Mutating an antibody Fv against a DUF6455 family protein

The target is a DUF6455 family protein from Paracoccaceae: MIGLTRLDRHATLVGRMAETTGIDMADALVTGRLSGPSLRGAVLRCCGCDKAEACQGWLDAQERGRQERQAGAAPATAPDYCRNRDLMARLRP

The starting Fv, numbered sequentially along each chain: VH: QVQLQHSGGGLEQPGGSLRISCAASGFLSILHEMSWVRQAPGKGLQWVSTINALGVGTHYADSVRGRFTVSRDTSKNMVYLQMNSLRVEDTALYYCVKSNENSDFWGQGTLVTVSS VL: DIQMTQSPATLSVSPGETVTLSCRASQSVSSQLAWYRHKAGQAPMILVSGASSRASGAPARFSGSGYGTEFTLTITSLQSEDFAVYYCLQGENYPWTFGQGTKVEVK

Predicted complex (target, then binder):
């Protein structure tokens, strides 16, 4: 929506990336697999990324594809440029 | 699936207090700008309050500043609006809104009525 | 505070028509302008964000334009669900402010 700061935009991208790669970040926080500082760090790493438009486009395509697929296909893997790629891999169940 | 479920609405007297709530599911609310928007009977939409991602900032319409407080409970994935010193003009349907860059998602709203 | 003024206040039109709604800001809001459709009994629906970007899930018949202080929403081939109230919202400066709304009604 309107009024998004750079921080808000990149926090949203982190959340969408987690969803797309099969991570339940709410559960990770509640169970202690992800700390508050680590979540803030992930957002700040994303804020340093210069690929936000490519990331959005990729996420949009993944979300469209997921709506068209109904079966339990494996979650996508984060793009190589994603600065949170390692975090997403570590948080996979 | 994104869902925003409202609770906590009801009837209060002028000068009273009420907390309304928005339970988020399908996304982690602390990663999103979350807003409260209200509509009084027969009136248009009015922005009330916003809490930024990670709680870095809170913002209020002039008519509610100092009386209302927006907050979050991350462990419960909840967004709250604490409404103190209620006035008759605060009577409205209150919506919780999740923001994305090029879209948003609105809950169904919860009714707050302030009357003697 | 930035005042948002919508015109016309009410618009009476037939299904299938093309309409243009206007929104004027009291000072520049750059491109930080959204349009909403609000049908009675439903939550508002975002149609356009960033002045001209059609929102995800909004029908293709909606398009927005403008920058600064003057903005328009165009609805081509009006459908039955488009008879509703339309709001613009600026988010350039707090407090965010809605326009007073334009009612689009069947006639």
């Amino acid at each position: 929506m309107i009024g998004l700061t750079r921080l808000d935009r990149h926090a949203t991208l982190v959340g969408r990336m987690a969803e797309t790669t099969g991570i339940d970040m709410a559960d990770a926080l509640v169970t202690g697999r992800l700390s508050g500082p680590s979540l803030r760090g992930a957002v700040l790493r994303c804020c340093g990324c210069d690929k936000a438009e490519a990331c959005q486009g990729w996420l949009d395509a993944q979300e469209r594809g997921r709506q068209e697929r109904q079966a339990g296909a494996a979650p996508a893997t984060a793009p190589d440029y994603c600065r949170n790629r390692d975090l997403m891999a570590r948080l996979r169940p | 699936q994104v869902q925003l479920q409202h609770s906590g609405g009801g009837l209060e007297q002028p000068g009273g207090s009420l907390r309304i709530s928005c339970a988020a599911s399908g996304f982690l609310s602390i990663l999103h700008e979350m807003s409260w928007v209200r509509q009084a009977p027969g009136k248009g939409l009015q922005w009330v309050s916003t809490i930024n991602a990670l709680g870095v900032g809170t913002h209020y319409a002039d008519s509610v500043r100092g009386r209302f407080t927006v907050s979050r409970d991350t462990s419960k994935n909840m967004v709250y609006l604490q409404m103190n010193s209620l006035r008759v003009e605060d009577t409205a349907l209150y919506y919780c809104v999740k923001s994305n860059e090029n879209s948003d998602f609105w809950g169904q709203g919860t009714l707050v009525t302030v009357s003697s | 505070d930035i005042q948002m003024t919508q015109s016309p206040a009410t618009l009476s039109v037939s299904p299938g028509e093309t309409v243009t709604l206007s929104c004027r800001a009291s000072q520049s809001v750059s491109s930080q302008l959204a349009w909403y459709r609000h049908k009675a009994g439903q939550a508002p629906m975002i149609l356009v964000s960033g002045a001209s970007s059609r929102a995800s899930g909004a029908p293709a018949r909606f398009s927005g334009s403008g920058y600064g202080t003057e903005f328009t929403l165009t609805i081509t081939s009006l459908q039955s669900e488009d008879f509703a109230v339309y709001y613009c919202l600026q988010g350039e400066n707090y407090p965010w402010t809605f326009g007073q709304g334009t009612k689009v009604e069947v006639k």

All structures and binding effects described here are computed predictions, not measurements.

1. Heavy-chain L31G alters a CDR-H1 leucine that packs against target A11 and L39 and forms a backbone hydrogen bond with T12. The mutation is predicted to reduce affinity, and the starting design remains the current lead. No reliable pose emerges, but glycine probably forfeits hydrophobic packing and loosens the loop.

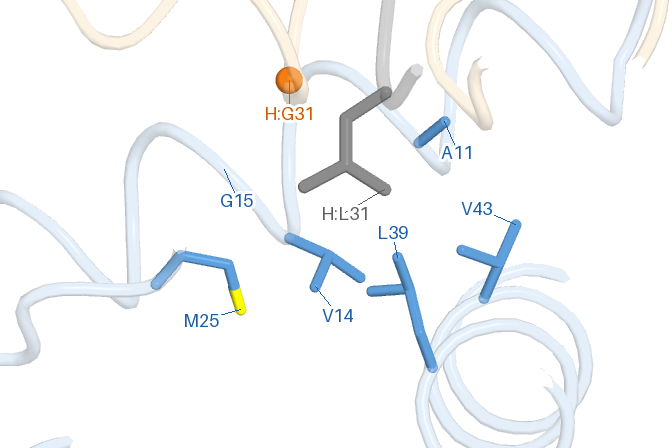
Heavy-chain L31G near target A11, L39 and V43, with the old side chain gray, the new one orange and target residues blue. Throughout, dashed lines are the polar contacts of just the one model drawn; the text follows the consensus of the predictions, so the two can differ.

2. Heavy-chain N100D alters a CDR-H3 residue whose backbone hydrogen-bonds to that of target M1. Predicted binding improves greatly, and this variant becomes the current lead. D100 only grazes M1, L4 and T12. Heavy-chain L54 gains packing on target L7, while the backbone bonds from heavy-chain positions 31 and 100 disappear. These contacts do not explain the gain.

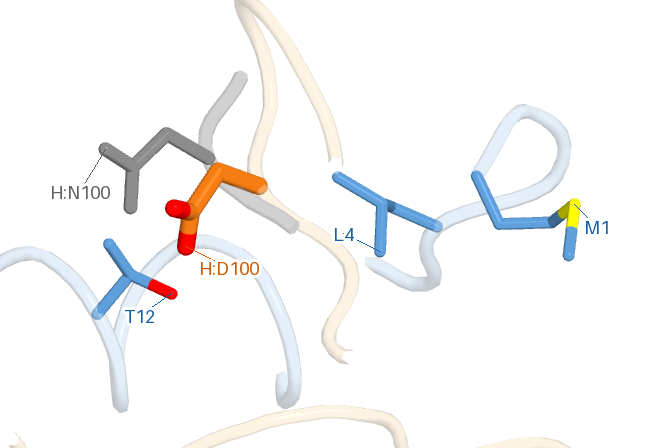
Heavy-chain N100D with target M1, L4 and T12.

3. Heavy-chain V56T replaces a CDR-H2 valine resting on target L7. The modelled complex appears less stable than the current lead, and the mutation is set aside. Threonine still packs on L7. Elsewhere, heavy-chain L31 regains its bond to target T12, but some packing on R40 and M1 is lost, leaving no clear cause.

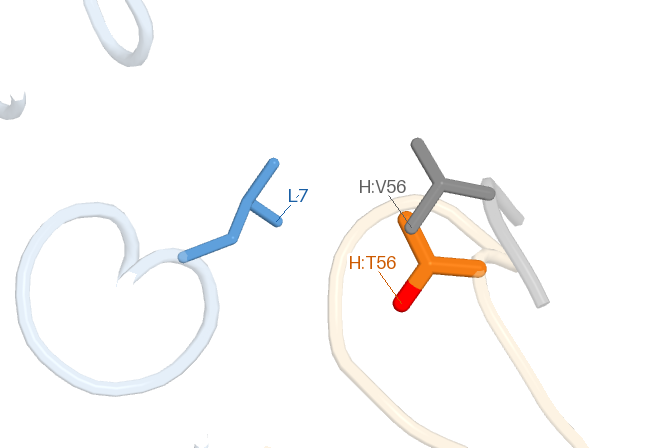
Heavy-chain V56T beside target L7.

4. Heavy-chain E101Y replaces a CDR-H3 glutamate that forms a salt bridge with target R9 and a hydrogen bond with Q56. The change is predicted to lower affinity and is not kept. Tyrosine packs on both residues and preserves the Q56 bond, so the missing negative charge is the likely cost.

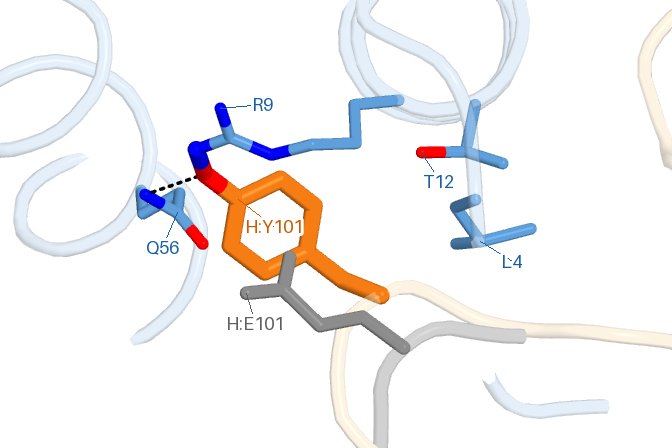
Heavy-chain E101Y with target L4, R9, T12 and Q56.

5. Heavy-chain L28N+E101I changes the CDR-H1 leucine touching target A26 and L29, along with the glutamate paired with R9 and Q56. Computed binding worsens sharply, and the current lead stands. The complex cannot be placed reliably. Losing hydrophobic packing and losing the salt bridge could each contribute, but their shares cannot be separated.

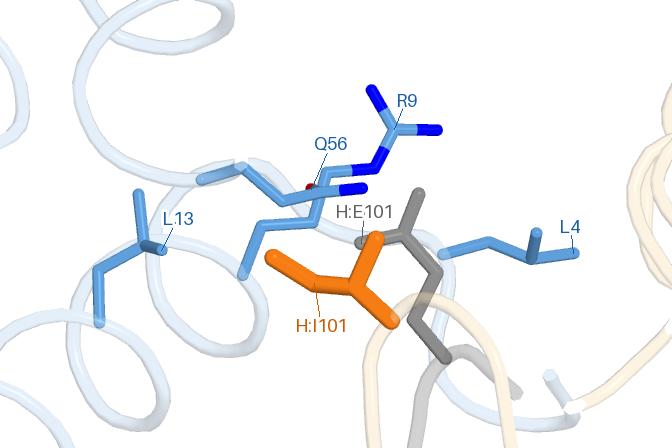
Heavy-chain E101I with target L4, R9, L13 and Q56.

6. Heavy-chain D104H alters a CDR-H3 aspartate that packs against target M1. The predicted complex is much less stable than the current lead, which is retained. There is no dependable pose. The larger ring may crowd the target's N-terminus, or the aspartate may be needed to shape the loop.

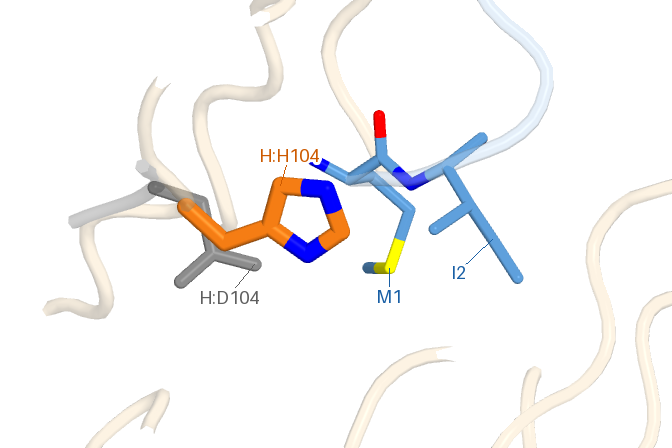
Heavy-chain D104H, laid onto the earlier design's pose, with target M1 and I2.

7. Heavy-chain E101T + light-chain A34I changes the partner of target R9 and Q56, and a CDR-L1 alanine packed against I2. The pair is predicted to reduce affinity greatly and is dropped. T101 hydrogen-bonds to target R16 instead, while I34 scarcely reaches I2 and light-chain L89 loses its packing there. Both the missing salt bridge and a disturbed fit around I2 may matter.

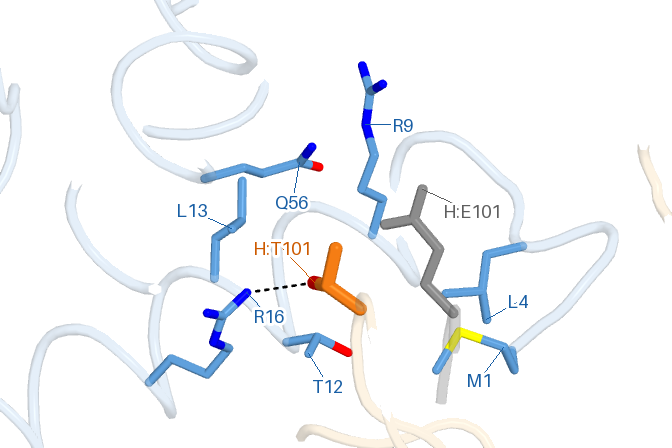
Heavy-chain E101T with target R9, R16, Q56 and neighboring residues.

8. Heavy-chain N52H replaces a CDR-H2 asparagine that packs against and hydrogen-bonds to target D8. Predicted binding improves, making this variant the current lead. Histidine keeps those interactions and also reaches T5, so a broader side chain that still donates a hydrogen bond seems to suit the site. Packing around target M1 also shifts, toward light-chain I46 and S49.

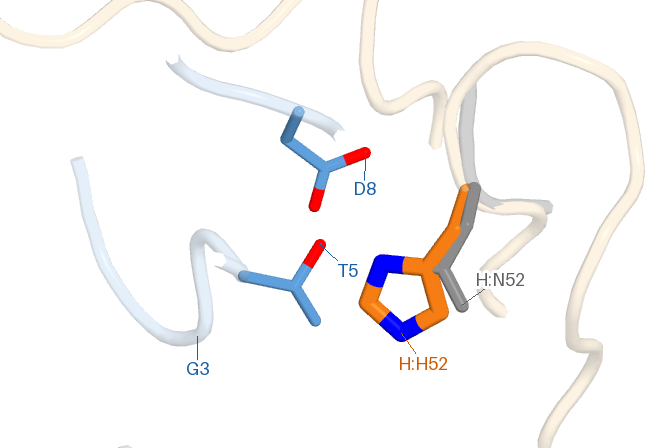
Heavy-chain N52H with target G3, T5 and D8.

9. Heavy-chain A53L enlarges a CDR-H2 alanine that lies against target D8 and hydrogen-bonds to it through the backbone. The modelled complex appears far less stable than the current lead, so alanine stays. No trustworthy pose results. A backbone bond requires close approach, which plausibly leaves little room for leucine.

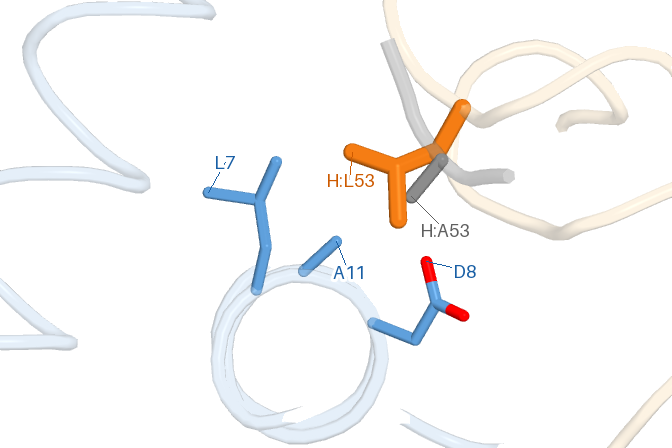
Heavy-chain A53L with target L7, D8 and A11.

10. Heavy-chain A53R puts a long, positive side chain at the same position against target D8. The mutation is predicted to weaken affinity severely and is discarded. The pose is again uncertain. Although arginine could in principle pair with D8, hydrophobic and charged replacements fare alike, which suggests a size limit.

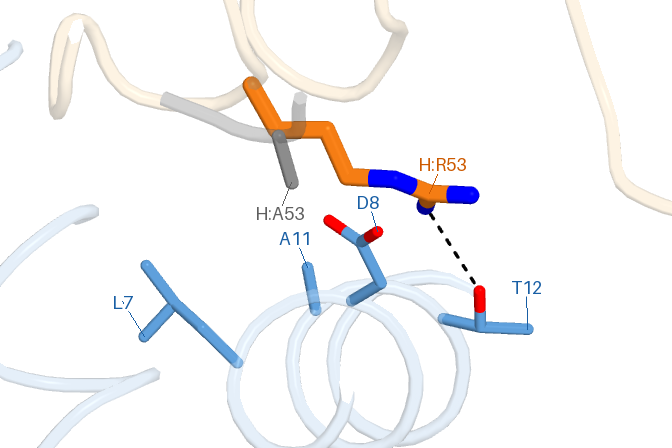
Heavy-chain A53R with target L7, D8, A11 and T12.

11. Light-chain G91N adds a side chain to a CDR-L3 glycine that only brushes target I2 and G3. Computed binding is much worse, and the current lead is unchanged. With no reliable pose, the cause is uncertain. Glycine may leave room for the target's N-terminal segment or permit a loop shape that asparagine disfavors.

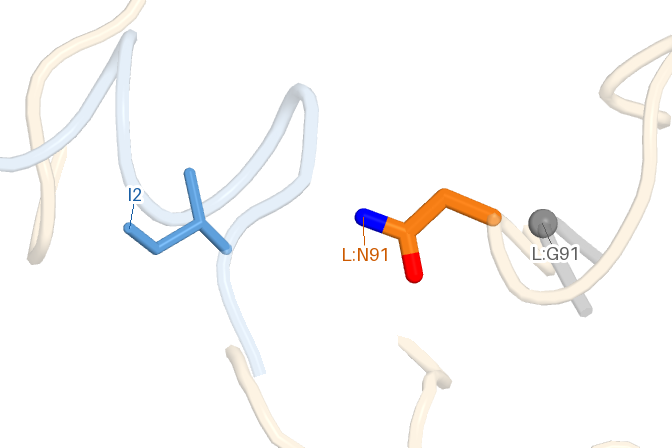
Light-chain G91N beside target I2.

12. Light-chain S49V alters a framework serine touching target M1. The predicted complex is about as stable as the current lead, and the mutation is not adopted. Valine makes no persistent target contact, and light-chain I46 also loses M1, suggesting that this packing contributes little.

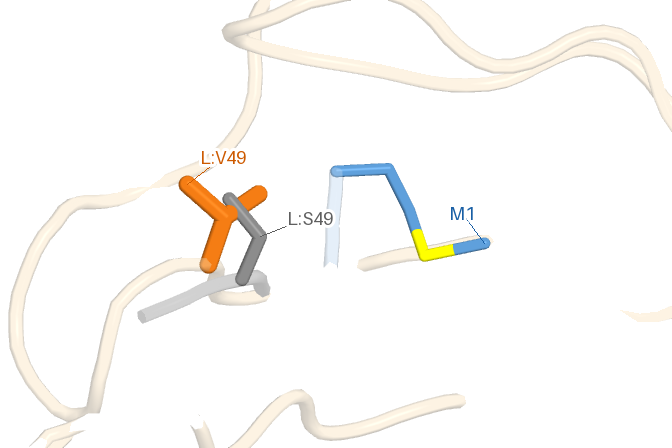
Light-chain S49V with target M1.

13. Heavy-chain E33M+V56T changes a CDR-H1 glutamate that packs on target L4 near the like-charged D8, and the valine on L7. The pair is predicted to enhance affinity and becomes the current lead. M33 packs on G3 and L4, T56 stays on L7, and light-chain Q32 gains a hydrogen bond to the target G3 backbone. Relief of charge repulsion is a plausible reason. V56T alone was unfavorable in an earlier background, but E33M is never tested alone, so the credit belongs to the pair.

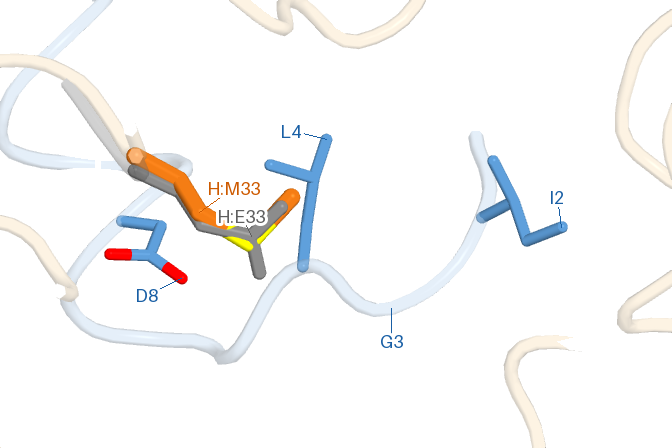
Heavy-chain E33M with target I2, G3, L4 and D8.

14. Light-chain S49R+L89E changes the serine, now only grazing target M1, and a CDR-L3 leucine packed on I2. Predicted binding holds about steady, and neither mutation is kept. R49 hydrogen-bonds to the M1 backbone, while E89 packs on M1 and I2 and bonds to the I2 backbone. Heavy-chain packing on M1 grows, but the bond from light-chain Q32 to target G3 is lost. The cost of burying charges may offset the added contacts.

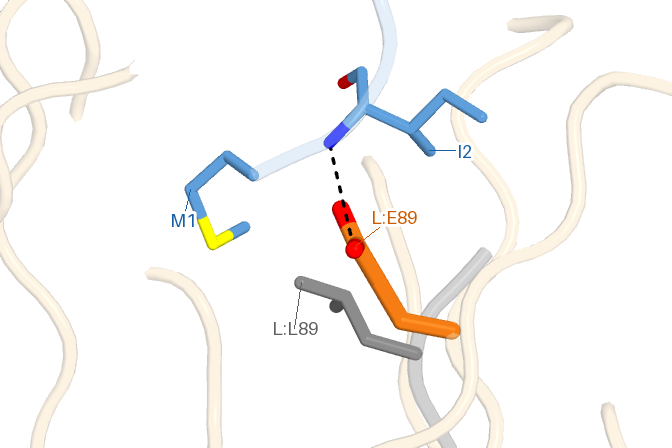
Light-chain L89E with target M1 and I2.

15. Heavy-chain E101L replaces the glutamate, which in the current lead pairs with target R9 and forms a backbone hydrogen bond with M1. The modelled complex appears far less stable, so glutamate stays. Leucine packs on T12 and R16 instead. Every variant that removes this charge scores below its lead, pointing to the R9 salt bridge as an anchor.

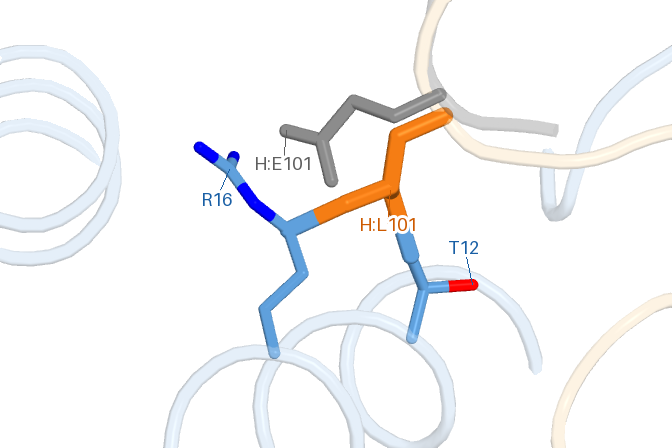
Heavy-chain E101L with target T12 and R16, the old binder laid onto the new pose.

The best design is variant 13, carrying heavy-chain E33M+N52H+V56T+N100D and the original light chain. It has a confidently modelled interface and is predicted to bind far better than the starting design.

Its sequence: VH: QVQLQHSGGGLEQPGGSLRISCAASGFLSILHMMSWVRQAPGKGLQWVSTIHALGTGTHYADSVRGRFTVSRDTSKNMVYLQMNSLRVEDTALYYCVKSDENSDFWGQGTLVTVSS VL: DIQMTQSPATLSVSPGETVTLSCRASQSVSSQLAWYRHKAGQAPMILVSGASSRASGAPARFSGSGYGTEFTLTITSLQSEDFAVYYCLQGENYPWTFGQGTKVEVK

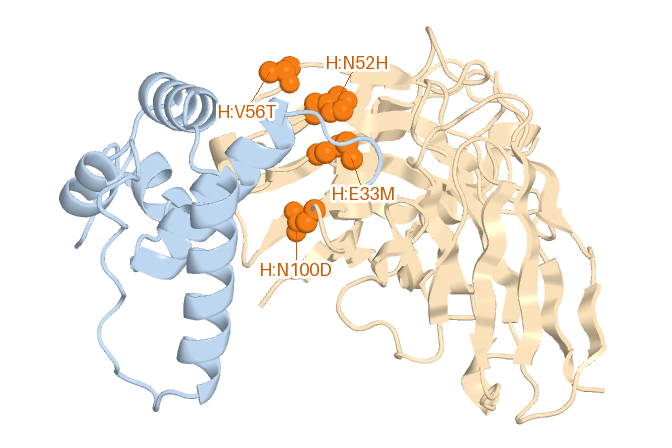
The whole final complex, with the target pale blue, the binder pale orange and side chains that differ from the start as orange spheres.

Against this target, the predictions favor glutamate at heavy-chain 101 to meet R9, and aspartate at heavy-chain 100 and 104, for less certain reasons. Around target D8, they favor a hydrogen-bonding histidine at heavy-chain 52, a small alanine at 53 and, in combination with T56, an uncharged methionine at 33. Heavy-chain leucines supply hydrophobic packing: L31 on target A11 and L39, L28 on A26 and L29, and L54 on L7, R40 and V43. Of these, only L31 is tested alone.

Light-chain Q32, A34, L89 and W96 hold target I2 and G3, with glycine preferred at neighboring position 91. Light-chain 49 appears tolerant, and extra polar contacts to target M1 and I2 bring no predicted gain. The changes to avoid are added bulk at heavy-chain 53 or light-chain 91, removal of the heavy-chain L31 side chain, and loss of the acidic residues at heavy-chain 101 and 104.